The target was signal peptidase I from Stappiaceae.

Target sequence: MLVLGFLLSWNDFLLLQARTYSTPSGSMLPTLQRGDHVVARQISASSEEGTQPRRGDIVIFNLPGEPQTAYLKRVVGLPGETLQVREGTVYLNGRPLARDKDSDYVEVNESGKRHSIPRFRETLPGGRSYETLDVTPQGVRDNTPVYEVPEGHVFVLGDNRDNSIDSRFPRVGFVPLQNITGVAEGVYFSGPEGGFVWRPLTAPEATSAPVE

Starting minibinder: ELSEEELIRQINGPNRHAKAIHAFQNPDMNYYGRLTFAYTEIKENNAPDDPAALARMRAIAEEKDRVAERLAAQ

A model of the two together, with the target as the first chain:
């Protein structure tokens, strides 16, 4: 660290203040696998507006009463919007997100049995896209009431739609912006991929407005 | 017959109820991740032939190698 400080700018030093997390659950499959390690940029009250989470970002947050437990989900709904899921398709402000079927995601369990899970590419307003999994398109969590996202809150979803406890559940609900502590920037280690990697998780430029 | 929730549990494995991530507590793994992020940001935000950026990236890469050696010894 001291040798690096000699060669590095102040902005470089701030990058070294990022936090890291492991992902033990499958709620963000296929984007994040169990055993992936992510690095996240921290968000503080003193941060400039441009460092706030944007639509499509994967955010780190805590739940009320669980200050020691970090959750990781994707921001889909912004303050003031409406969101509903109908037959697995997300509707923002009454309009469906583009949802294109890809080849199935194949998971092999510890007994060697293969499971084929429907995989989709979901595209947000502004063009940001990501893959989602949906075990059964007619499941209970694939049809929701209309949510009205309050000011100062976001609506989050796991990419593994039928295996995610997220804003569709009262335990999580709408996530207050002040409970968001970071934005996941990339995967730097993956057990399934055999070690150190770099897989970016954010868009190179902001294609949607920052969340206020 | 299995409920939808039980089917999803069987497909996705035992820890799905947590849905949480864990702060990783290995200091060298954390440090390696920060170094990788910094390396990548310098590379993406500077000209590919910028001598100052290349010097910074080289210093970070050397530190990453030292950290990786420590991790391999654990």

All structures and binding outcomes described here were predicted by computation, and none was measured.

The first design changed binder residues Asn12 to Leu and Thr40 to Gln, giving a much poorer predicted binder than the start. Asn12, in helix 1, had grazed target Arg34, while Thr40, in helix 2, had rested against target Trp198. The variant could not be placed reliably on the target, and neither mutation could be singled out.

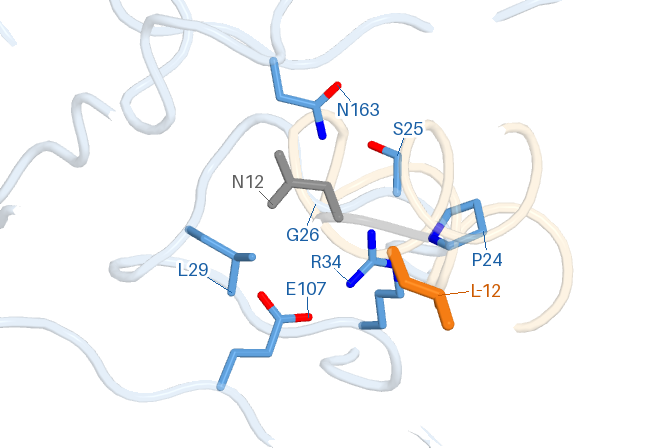
Asn12 to Leu, laid onto the earlier pose near target Arg34, with the old side chain gray, the new one orange and target residues blue. Only one of the repeated predictions is pictured each time, with dashes for its possible hydrogen bonds; the discussion ignores those that don't recur across predictions.

Phe24 to Ile also made a far poorer predicted binder. This loop phenylalanine had leaned on target His37. With isoleucine, no dependable binding arrangement emerged, so there were no new contacts to interpret.

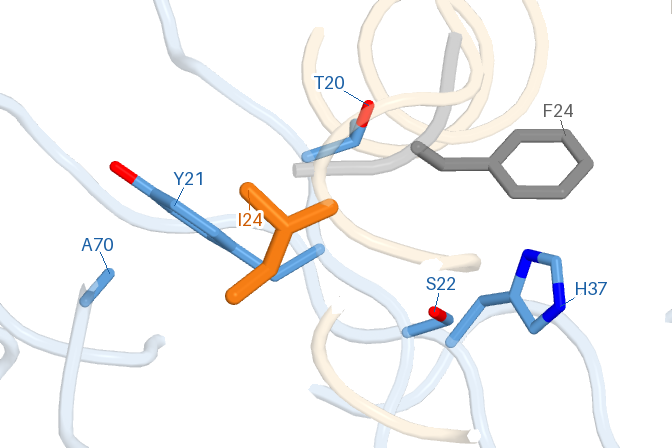
Phe24 to Ile, overlaid on the earlier pose beside target Thr20, Tyr21, Ser22 and His37.

With Asn12 to Ser, predicted binding was again much poorer, and the start remained the current lead. The modelled complex was uncertain, and the asparagine's faint contact with target Arg34 hardly explained so large a drop.

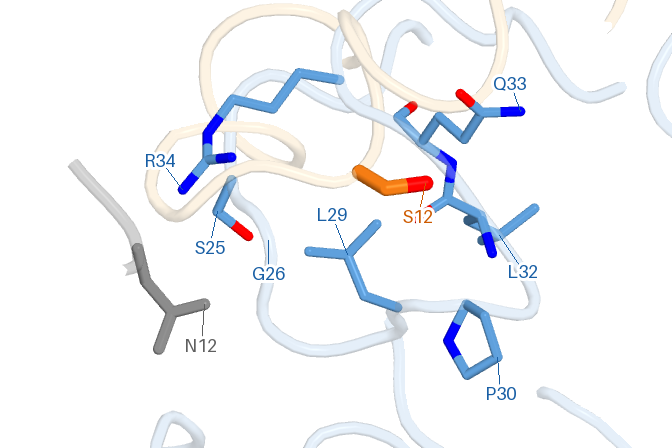
Asn12 to Ser, overlaid on the earlier pose near target Gln33 and Arg34.

Lys19 to Asp produced a better predicted binder and became the current lead. The loop lysine had lacked a stable partner. In a shifted pose, the aspartate formed a salt bridge with target Lys73, lay against target Tyr71, and hydrogen-bonded to the target's Ser25, Ser27 and Ile165 backbone. A carboxylate probably suited this cluster of hydrogen-bond donors and positive charge better than another lysine did.

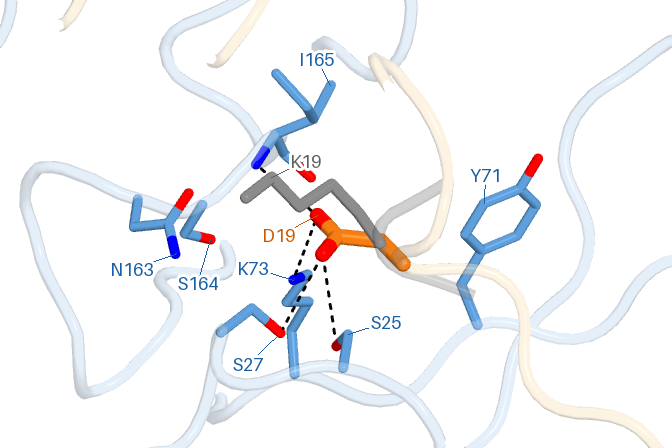
Lys19 to Asp among target Ser25, Ser27, Tyr71, Lys73 and Ile165.

Changing Phe37 to Ile gave a poorer predicted binder than the current lead. From helix 2, the ring had spanned target Leu15, Ala18, Val39, Arg41 and Glu185. Isoleucine kept only Val39 and Glu185 of these, and the binder moved, suggesting that the smaller, branched side chain could not cover this broad patch.

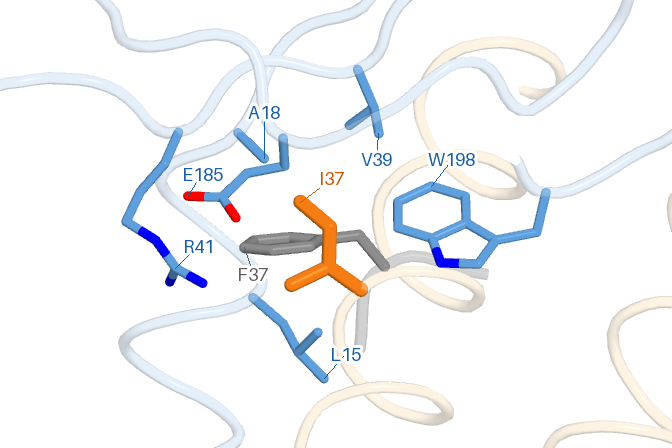
Phe37 to Ile with target Leu15, Ala18, Val39, Arg41 and Glu185.

A design combining Met29 to Val, Leu35 to Ile and Thr36 to Phe, all in helix 2, was a much poorer predicted binder. Met29 had nestled against the target's His37, Phe189 and Phe196, with its backbone hydrogen-bonded to target Tyr188. Thr36 had met target Tyr188 and Trp198, whereas Leu35 only brushed target Leu16. Lost reach at position 29 or crowding at 36 was plausible, but the variant gave no trustworthy complex to check.

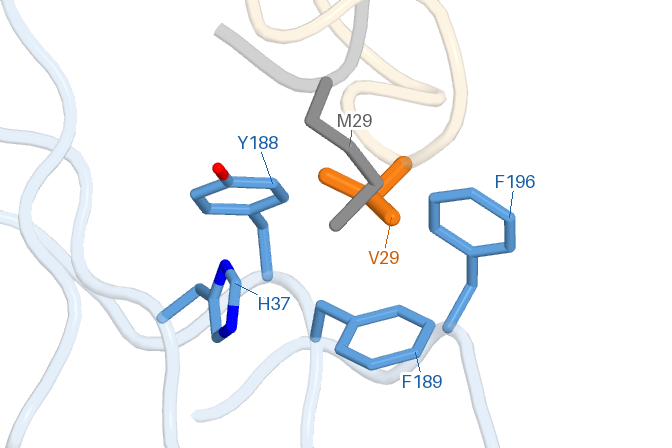
Met29 to Val beside target His37, Tyr188, Phe189 and Phe196.

Leu2 to Val, Glu4 to Gln and Leu7 to Val together yielded a far poorer predicted binder, with no well-defined position on the target. None of these N-terminal residues had held a consistent contact, so the interface offered no explanation. Valine's low helix propensity may have unsettled helix 1.

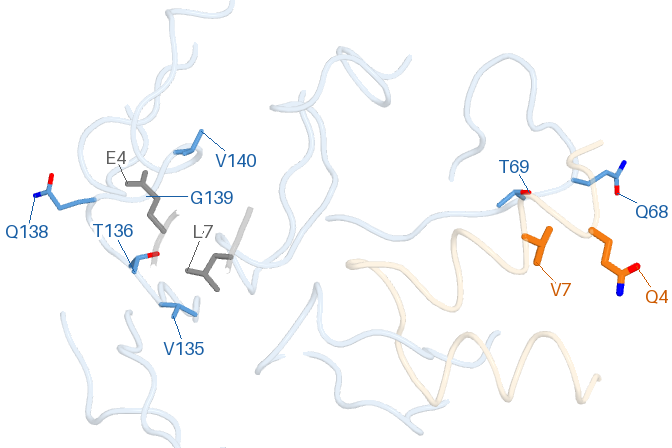
Glu4 to Gln and Leu7 to Val, overlaid on the earlier pose near target Gln138, Gly139 and Val140.

Pairing Asp19 to Arg with Ala38 to Leu made predicted binding much poorer. No convincing pose remained. Arginine removed the carboxylate that had paired with target Lys73 and probably introduced repulsion, although the added bulk at position 38, where alanine had touched target Leu15, could also have contributed.

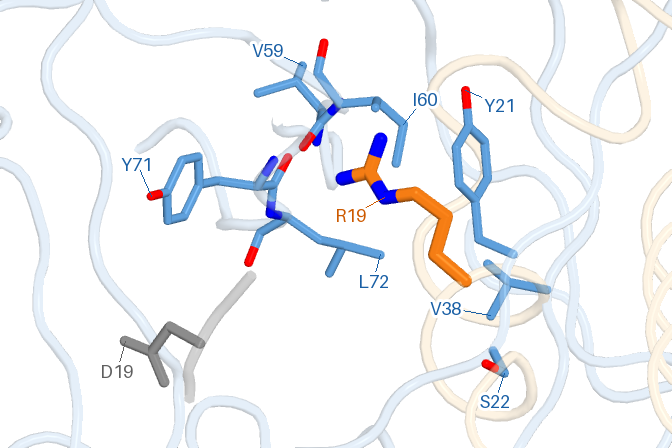
Asp19 to Arg, overlaid on the earlier pose with target Tyr21, Ile60, Tyr71 and Leu72.

Phe24 to Ile together with Thr40 to Gln gave a much better predicted binder, which took over as the current lead. In the Asp19 background, Phe24 had made no lasting contact. Ile24 fitted against the target's Thr20, Tyr21, Ser22 and His37, and formed a main-chain hydrogen bond with that strand at Thr20. Gln40 simply kept threonine's contact with target Trp198. The contacts pointed toward Ile24, but the mutations were not separated here. Both had appeared in much poorer designs, so their value may have depended on Asp19 positioning the loop.

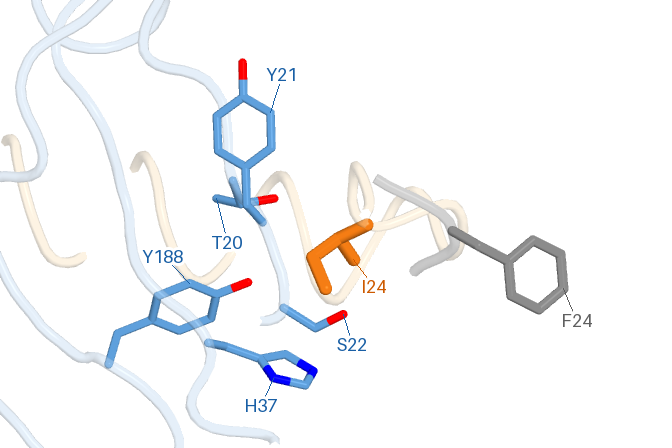
Phe24 to Ile alongside target Thr20, Tyr21, Ser22 and His37.

The design with Ala18 to Leu and Tyr31 to Asn was a poorer predicted binder. Loop residue Ala18 had only skimmed target Ser25, whereas leucine reached target Tyr71, Ile165, Arg171 and Val172. Position 31, in helix 2, lost a marginal contact with target Leu4. The binder also shifted, separating its Ile11 from target Ile165, so the new packing perhaps came at the expense of the existing fit.

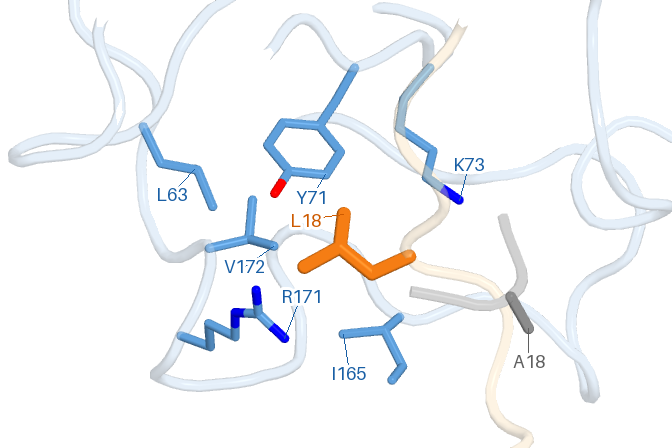
Ala18 to Leu near target Tyr71, Ile165, Arg171 and Val172, with the old binder laid onto the new pose.

His22 to Thr plus Gly33 to Trp resulted in a far poorer predicted binder. In the loop, threonine preserved the main-chain bond with target Ser22 but lost histidine's packing against target Pro24. In helix 2, tryptophan pressed on target Val39, Tyr188 and Trp198, where glycine had made little contact. Its bulk may have displaced the helix, since the pose changed and binder Met29 lost its contact with target His37 and its backbone bond to target Tyr188.

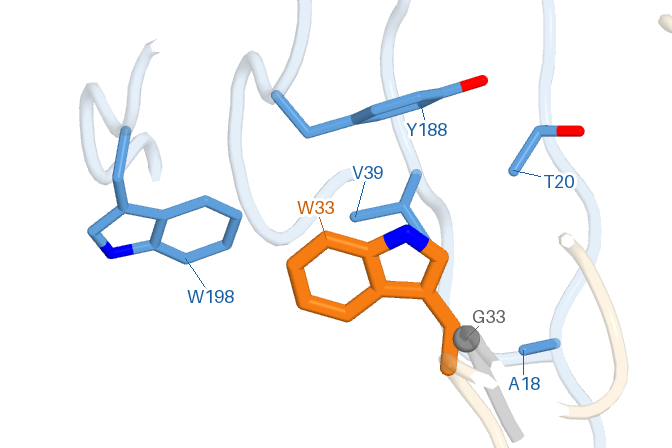
Gly33 to Trp near target Val39, Tyr188 and Trp198, with the old binder laid onto the new pose.

His17 to Asn and Thr36 to Ser left predicted binding about the same and were not kept. Asparagine retained the loop's hydrogen bonds to target Tyr71 and Arg171 but not to Glu66. Serine stayed against target Trp198 while losing Tyr188. Both missing contacts appeared dispensable.

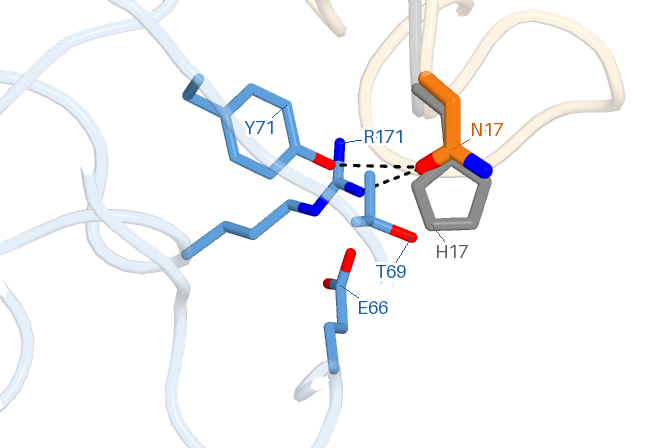
His17 to Asn with target Glu66, Tyr71 and Arg171.

Combining Asn12 to Leu, Asn30 to Ala and Glu44 to Arg made a better predicted binder, and all three passed into the current lead. Asn12 had been without a regular partner, but leucine settled on target Ile165, and nearby binder Ile8 gained target Ile165 and Phe169. In helix 2, Ala30 gave up a hydrogen bond to target Thr20, while Arg44 replaced an unengaged glutamate with a like charge near target Arg41. Hydrophobic packing along helix 1 seemed the likeliest benefit, though no design isolated it.

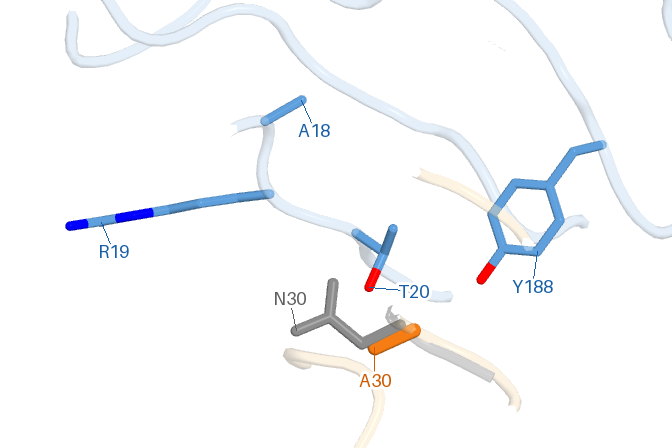
Asn30 to Ala near target Thr20 and Tyr188.

Ala18 to Pro, Phe37 to Met and Ala38 to Leu added up to a poorer predicted binder. Proline, like alanine, scarcely met the target. Leu38 extended its contacts from target Leu15 to Asp12 and Leu16 as well, but Met37 lost the ring's contacts with target Arg41 and Trp198. That loss may have outweighed the gains, which included renewed hydrogen bonds from binder Asp19.

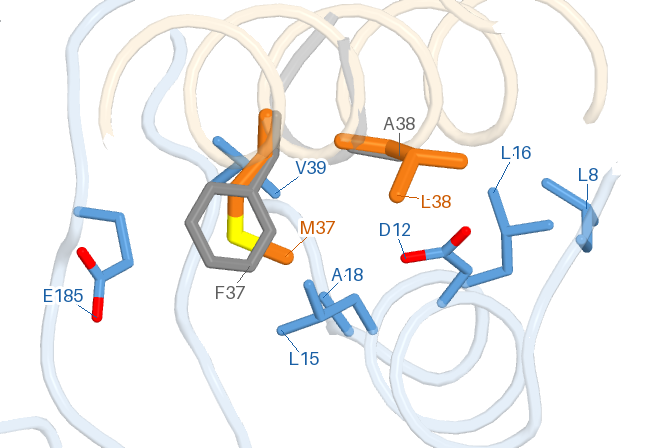
Phe37 to Met and Ala38 to Leu facing target Asp12, Leu15, Leu16, Ala18 and Val39.

Ala23 to Pro gave a comparable predicted binder and was not carried forward. Alanine had lightly touched target Thr20 and Tyr21, and proline sat more firmly against the tyrosine. The loop apparently tolerated the ring without profiting from it.

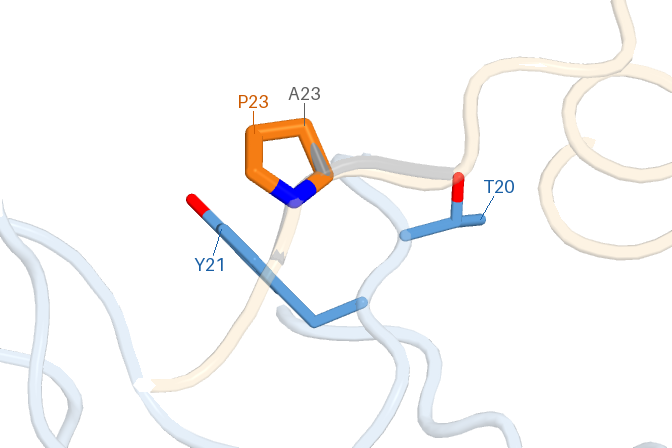
Ala23 to Pro beside target Thr20 and Tyr21.

The best design overall, a much better predicted binder than the start and with a confidently modelled interface, carried Asn12 to Leu, Lys19 to Asp, Phe24 to Ile, Asn30 to Ala, Thr40 to Gln and Glu44 to Arg.

Final sequence: ELSEEELIRQILGPNRHADAIHAIQNPDMAYYGRLTFAYQEIKRNNAPDDPAALARMRAIAEEKDRVAERLAAQ

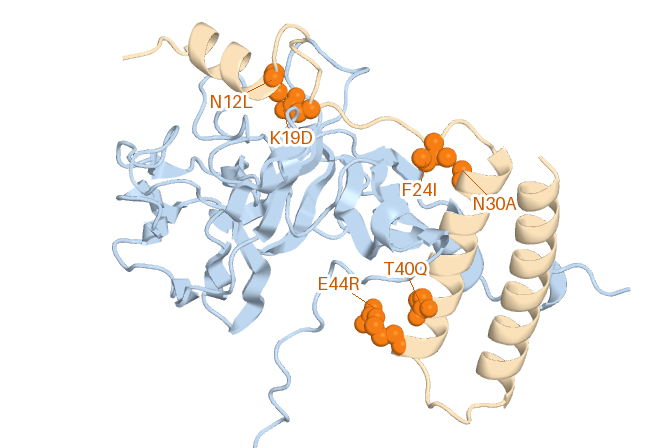
The final complex, with the target pale blue, the binder pale orange and side chains that differ from the start as orange spheres.

Against this target, the predictions favored a binder loop with an acidic residue at position 19 to meet target Lys73. With that in place, they favored isoleucine at 24 along the target's Thr20 to Ser22 strand, accompanied by glutamine at 40 in helix 2. Binder Ile21 and His22 added main-chain hydrogen bonds, with Ile21 lodged among target Tyr21, Ile60, Tyr71 and Leu72.

On either side of the loop, the preferred contacts were largely hydrophobic. Helix 1 presented aliphatic side chains at 7, 8, 11 and 12 to the patch around target Ile165 and Phe169. Helix 2 did best with an aromatic ring at 37, and retained a long methionine at 29 against target Tyr188, Phe189 and Phe196.

The predictions disfavored positive charge at binder position 19 and loss of the ring at 37. Designs with bulkier residues at 18, 33, 36 or 38, or a shorter one at 29, also fared worse, though always alongside other mutations. Extra contacts alone did not ensure better predicted binding, particularly when they disturbed the existing fit.